# Substitutions in a minibinder against Thermobifida SsgA

The target was the SsgA family sporulation/cell division regulator from Thermobifida.

Target sequence: MSGNPVPAAALVAAVPVLAPVGRTERGRVSSATVPPGRALPDKVVVDFGWRSADAHLDLEITVRCWEAEAPPQERWLRAFCTERDIMQRCTVGAADWAAPAPAPDAAWSTRSLTVDGTARPFTVLTTGHSWVAAAVLDADWVVRLFAPAEPTGLTALRRVTDPDDLRPLLGRG

Starting minibinder, 68 residues: SGKRKVVNVGGDTPEELRLKNLISDLFTQWRAVFLSDTAENKPEKLKSLVQQRDVAVQKLKAAEKRAQ

A model of the two together, with the target as the first chain:
Amino acid sequence: MSGNPVPAAALVAAVPVLAPVGRTERGRVSSATVPPGRALPDKVVVDFGWRSADAHLDLEITVRCWEAEAPPQERWLRAFCTERDIMQRCTVGAADWAAPAPAPDAAWSTRSLTVDGTARPFTVLTTGHSWVAAAVLDADWVVRLFAPAEPTGLTALRRVTDPDDLRPLLGRG
Amino acid sequence: SGKRKVVNVGGDTPEELRLKNLISDLFTQWRAVFLSDTAENKPEKLKSLVQQRDVAVQKLKAAEKRAQ
Repeated sequence: MSGNPVPAAALVAAVPVLAPVGRTERGRVSSATVPPGRALPDKVVVDFGWRSADAHLDLEITVRCWEAEAPPQERWLRAFCTERDIMQRCTVGAADWAAPAPAPDAAWSTRSLTVDGTARPFTVLTTGHSWVAAAVLDADWVVRLFAPAEPTGLTALRRVTDPDDLRPLLGRG
Repeated sequence: SGKRKVVNVGGDTPEELRLKNLISDLFTQWRAVFLSDTAENKPEKLKSLVQQRDVAVQKLKAAEKRAQ
């Protein structure tokens, strides 16, 4: 029982999995997690290859359950982005191990991306090591995008609702 | 209470799944220490957790290669 793969139908029913529209290369679900005491995931991470004009990037898309009692929405989104950049800089050896902190070159902006046909404002953090974008999808869900550099040409995400579209992203490519 | 569990998303070997759970647990510990105002030996603990996570990530990459 332990270790059995989660079915594609269960994943798309439990979490609004998102994929970028356009210049994507083969994607892969890299993780799904189940909260304590629950049977179904409330977080899914999918990694895609993204073809920018002069670079190929790994584009990470995280969708997770939104907690309504959290701090004000913008401050929460900024914290969500900042955490990812701190972890990136620690991972690549660019952060101070003794005192990891927000990047001194952090630049904040807002960018509109279409999610399943609806324009949504994304809070964007840009540093020398990260491009991170986050948005609230609805009362229950948030999304965060991460790449080591801006994924030029990215304008839209679509929800993966058909298990047959998710199934090729499960397992080894 | 309990821990969040990384589940098999297809094609994970037992070693890969164990490493994914270890990496997730190390990140959770790192975050808890990072956010604590009162943790003893905070710089050493943060450094140790990051180093352990980096080792686990390299092991996962190797395990993924062997499975291909």

All structures here were modelled, so every effect on binding is a prediction and not a measurement.

## Step 1: V6L

With V6L made in the binder, predicted binding to the target went down. Binder V6, in the N-terminal loop, had only grazed target A32 and T33, and leucine merely extended that light touch to S31. Nearby, binder R4 traded its hydrogen bond to target T33 for packing, N8 lost its packing against target P5, and V9 lost its backbone hydrogen bond with target G171.

The larger side chain may have unsettled the loop, outweighing new contacts from binder F27 and V50 to target W97 and A98. The starting design remained the current lead.

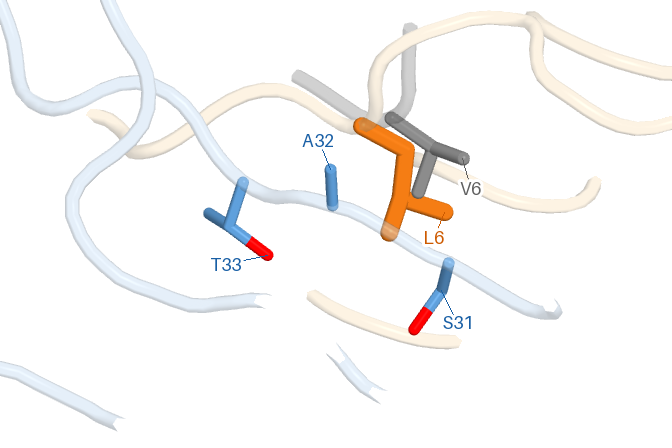
V6L beside target S31, A32 and T33, with the old side chain gray, the new one orange and target residues blue. Dashes in these pictures mark polar contacts in a single prediction; the description keeps to bonds found in a majority of the models.

## Step 2: F34Y+E64L

Once F34Y+E64L was in place, the binder was predicted to hold the target more loosely. In helix 1, Y34 lay against target I86 and P100 just as phenylalanine had. In helix 2, position 64 only brushed target R172 before and after. Binder V9 again lost its backbone bond to target G171.

A hydroxyl may have been unwelcome on a nonpolar patch, or an acid may have been useful near the arginine, but the two substitutions were not separated. Neither was kept.

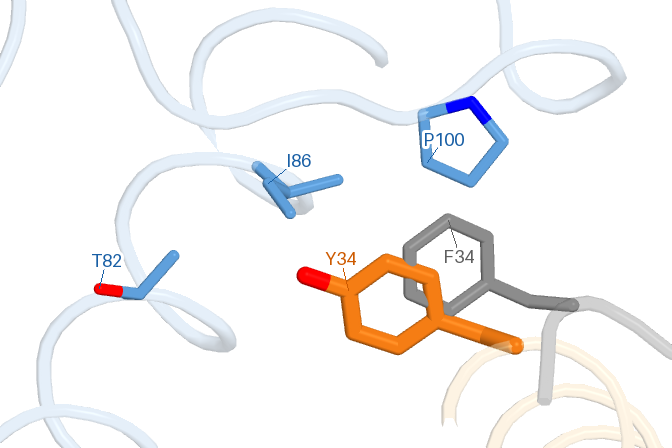
F34Y with target T82, I86 and P100.

## Step 3: S1T+V9I

Given S1T+V9I, the model expected essentially unaltered binding. The binder's first residue gave up a faint contact with target P36. Further along the loop, I9 kept valine's packing against target V29 and added S30, while binder V7 reached target T33.

The backbone bond from position 9 to target G171 disappeared here too, suggesting that its loss alone did not explain the earlier declines. The current lead was unchanged.

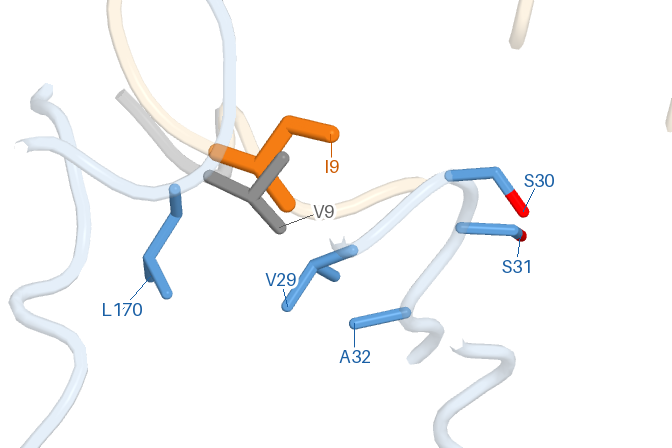
V9I among target V29, S30, S31, A32 and L170.

## Step 4: V6A+E16A

Where V6A+E16A was made, predicted affinity fell sharply. The variant could not be placed reliably on the target, so its contacts were unknown. Binder V6 had touched the target only lightly, whereas E16, in helix 1, had formed a salt bridge with target R172.

Alanine cannot make that charge pair, which offered a plausible cause, although trimming V6 could also have changed how the loop lay. Both substitutions were dropped.

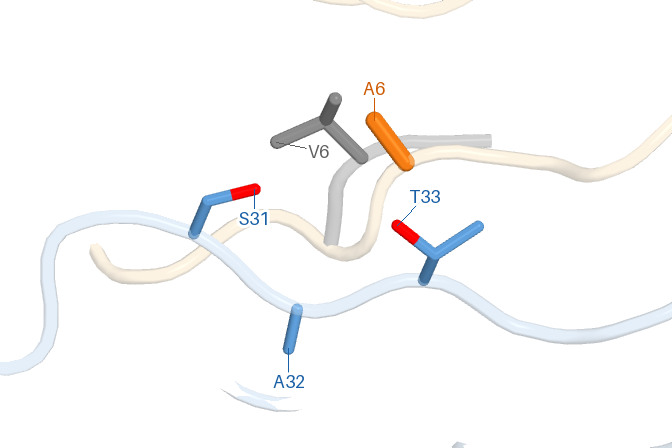
V6A near target S31, A32 and T33.

## Step 5: N8D+V9T

When N8D+V9T was made, computed binding went down steeply, and no trustworthy bound arrangement emerged. In the current lead, binder N8 rested against target G3, N4 and P5, hydrogen-bonded to the G3 backbone, and paired its own backbone with that of target V6. Binder V9 packed against target V29.

Aspartate replaces an amide that can donate hydrogen bonds with a negative charge, and threonine puts a hydroxyl into a nonpolar contact. Either could have loosened the loop, and the pair was discarded.

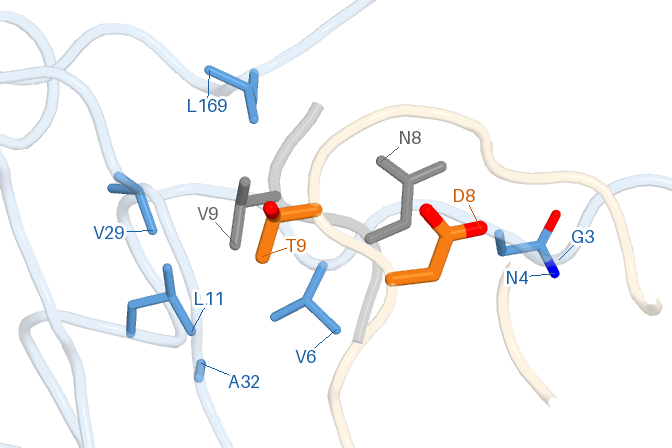
N8D+V9T with target G3, N4, V6, L11, V29, A32 and L169.

## Step 6: N8V+D12Y

Once it carried N8V+D12Y, the binder was expected to bind far more loosely, and its position on the target was again uncertain. Valine could not supply the side-chain hydrogen bond from binder N8 to target G3. In the same loop, tyrosine removed an acid that had skimmed target R172.

Two large declines involving N8 hinted that the asparagine mattered, but each had included a second substitution. The starting design stayed the current lead.

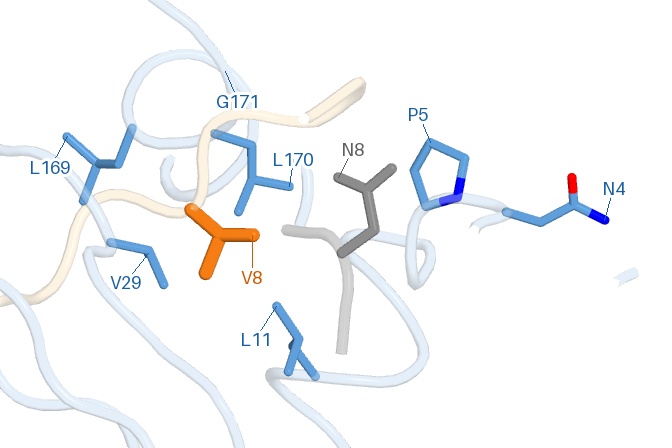
N8V, laid onto the earlier design's pose, with target N4, P5, L11, V29 and L169 to G171.

## Step 7: P14F+D54F

Given P14F+D54F, the model expected improved binding. Position 14, in helix 1, made no lasting target contact as either residue. D54, in helix 2, had made none either, but F54 packed against target C90 and W97. The binder shifted on the target: its V9 gained packing with target S31, and its R4 packed against target T33 and approached the like-charged target R64. Hydrogen bonds to target T33, G171 and R172 were lost.

An aromatic ring suits cysteine and tryptophan surfaces better than a carboxylate does, so F54 offered a plausible explanation, though an indirect effect of F14 could not be excluded. This variant became the current lead.

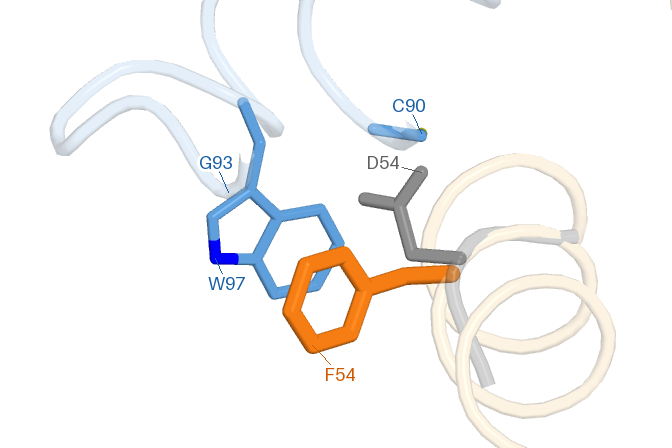
D54F with target C90, G93 and W97, the old binder laid onto the new pose.

## Step 8: K20R+V50Y

Where K20R+V50Y was introduced, modelled affinity dropped a long way. In helix 1, R20 lost the slight contact lysine had made with target S30. In helix 2, V50 had packed against target I86 and W97, whereas Y50 kept W97 but exchanged I86 for P100. Packing also vanished between binder V9 and target A32, and between binder F27 and target M87.

Tyrosine may have been too bulky for the space valine filled, displacing other contacts, but it was not tried alone. Neither substitution was carried forward.

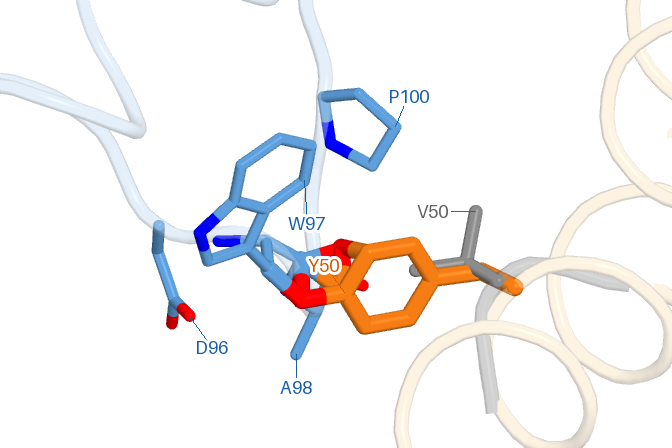
V50Y with target D96, W97, A98 and P100, the old binder laid onto the new pose.

## Step 9: S24E+N41G

With S24E+N41G made, predicted binding stayed about where it was. S24, in helix 1, had no consistent partner, while the longer E24 reached target T33 and formed a salt bridge with target K43. Loop position 41 stayed out of steady contact.

The new charge pair may only just have repaid the cost of shedding water and fixing a flexible side chain. The current lead was retained.

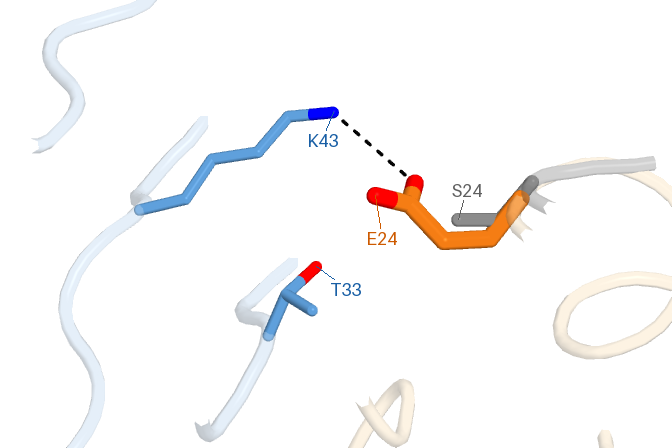
S24E beside target T33 and K43.

## Step 10: G11N+N41G

Once G11N+N41G was introduced, the binder held the target more loosely in the prediction. Loop residue G11 had lightly touched target M1 and R172, and N11 touched G171 and R172 just as lightly. Position 41 again had no steady partner.

These contacts did not explain the decline. Since N41G had also appeared in a neutral variant, one inference was that the loop needed glycine's backbone freedom at position 11. The pair was set aside.

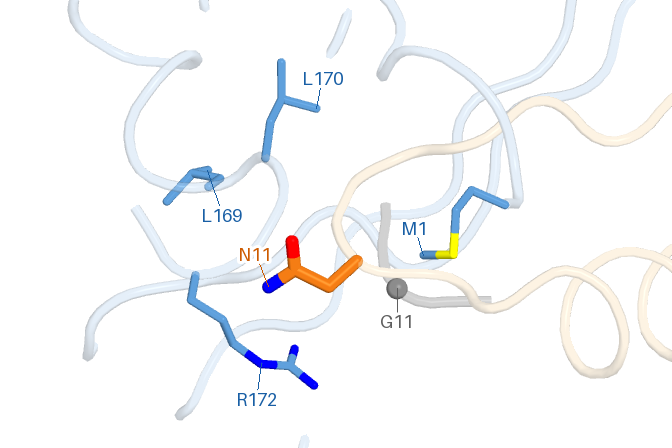
G11N near target M1, L169, L170 and R172.

## Step 11: R53F

Given R53F alone, the model expected stronger binding. In helix 2, arginine had packed only against target M87, while phenylalanine covered I86, M87 and C90.

Those residues form a nonpolar face on a target helix, which probably suited a hydrophobic neighbour better than a charged one. R53F joined the current lead.

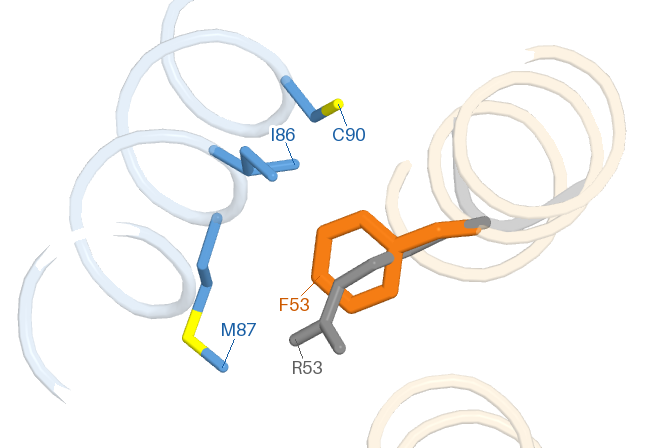
R53F with target I86, M87 and C90.

## Step 12: T38D+F53I

Where T38D+F53I was made, predicted affinity climbed. Loop position 38 had no stable target contact before or after, and I53 gave up the phenylalanine's broad packing, only grazing target C90. Elsewhere, binder V57 gained packing against target M87, binder R31 gained a salt bridge with target E67, and binder K42 no longer sat close to the like-charged target R75.

The smaller, still nonpolar isoleucine may have let its neighbours settle, or the aspartate may have altered the loop's shape and charge balance. Their shares were unresolved, and both entered the current lead.

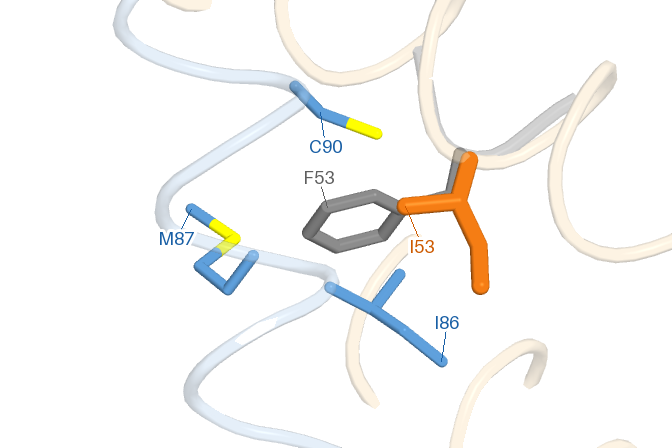
F53I with target I86, M87 and C90.

## Step 13: R4K+F27Y

When R4K+F27Y was made, computed binding went down heavily. Loop residue K4 reproduced arginine's packing with target T33, its salt bridge with D42 and its proximity to R64. In helix 1, Y27 kept the packing against target E83, I86 and M87 and added hydrogen bonds to the E83 and M87 backbones. However, binder R31 lost its bridge to target E67, and binder G11 lost a backbone hydrogen bond to target R172 that the current lead had regained.

Burying a hydroxyl against an already hydrogen-bonded helix may have cost more than it returned, although R4K could have contributed. Both were rejected.

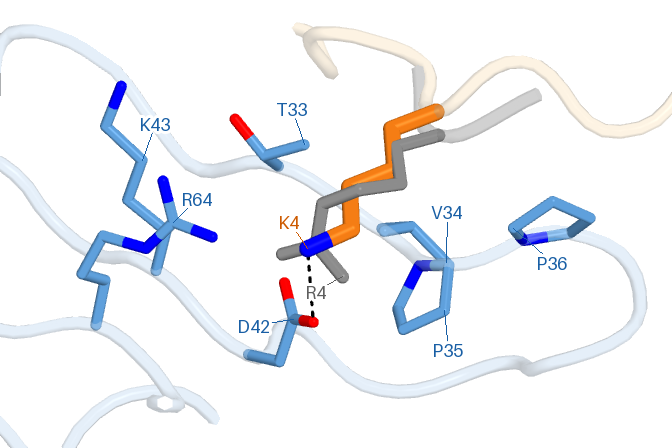
R4K with target T33 to P36, D42, K43 and R64.

## Step 14: R31Y

Once R31Y was in place, the binder was predicted to bind much as before. In helix 1, R31 had bridged to target E67 and E83 and packed against W76 and E83, while lying near the positive R64. Y31 instead packed against target A79, F80 and E83 and hydrogen-bonded to E83. Binder W30 gained contact with target A79, and binder K42 returned near target R75.

Aromatic packing apparently balanced the lost charge pairs. The current lead kept R31.

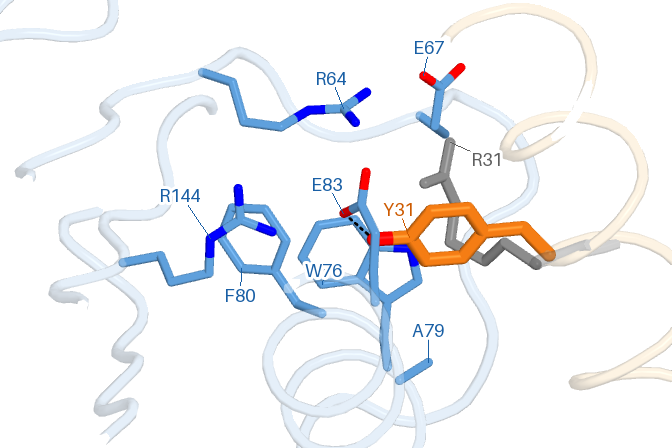
R31Y among target R64, E67, W76, A79, F80 and E83.

## Step 15: K5Y+V7I

Given K5Y+V7I, the model expected roughly unaltered binding. In the N-terminal loop, Y5 kept the backbone hydrogen bond with target V34 and added packing there. I7 matched valine, contacting target V6, A32 and V34 and pairing with the A32 backbone. Binder R4 also picked up target P35.

This stretch seemed to rely on backbone pairing, with little to gain from larger side chains. Neither substitution was kept.

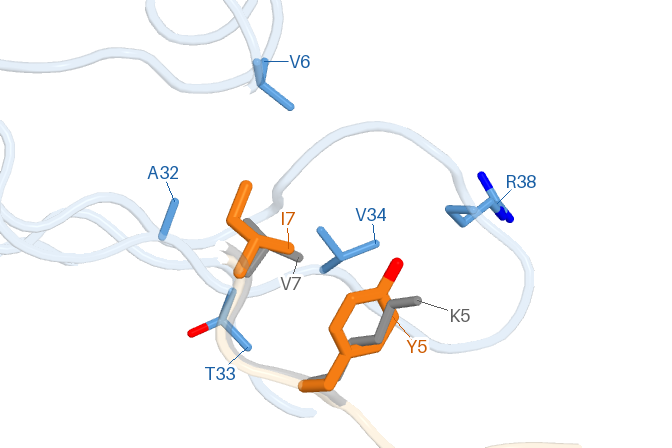
K5Y+V7I with target V6, A32, T33, V34 and R38.

## The final design

The best design came from step 12 and differed from the start by P14F+T38D+R53I+D54F. Its predicted binding was far better than that of the starting design, and its interface was modelled with confidence.

Final sequence: SGKRKVVNVGGDTFEELRLKNLISDLFTQWRAVFLSDDAENKPEKLKSLVQQIFVAVQKLKAAEKRAQ

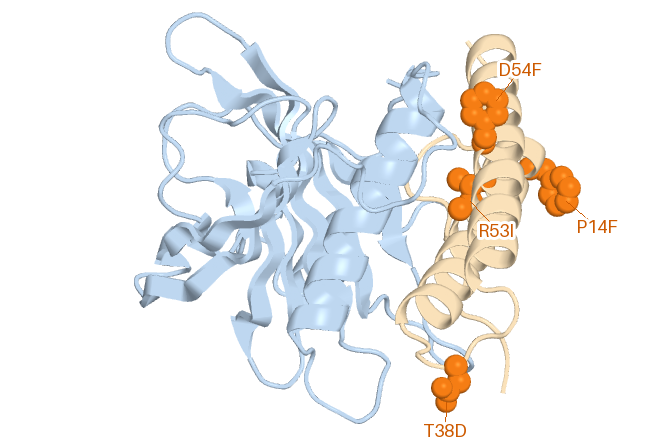
The whole final complex, with the target pale blue, the binder pale orange and side chains that differ from the start as orange spheres.

## What the target wanted from a binder

The predictions favored an N-terminal loop whose backbone paired with the target, through binder K5, V7 and N8 to target V34, A32 and V6. Valine or isoleucine served at binder positions 7 and 9. Binder R4 bridged to target D42, while binder D12, E16 and the G11 backbone engaged target R172.

They also favored nonpolar cover for target I86, M87, C90 and W97, supplied by the binder's aromatic F27, W30 and F54 and compact V50 and V57, with a hydrophobic residue at 53. Binder F34 and L35 extended the packing to target A79, and binder position 31 accepted either arginine or tyrosine against target E83.

The predictions disfavored variants that replaced binder V6, N8, G11, D12 or E16, made position 9 polar, or put tyrosine at 27, 34 or 50. Apart from V6L, these warnings all came from paired substitutions. Added hydrogen bonds or salt bridges did not reliably improve predicted binding, and the one gain traced to a single substitution came from replacing a charged side chain with a hydrophobic one beside the target's nonpolar helix face.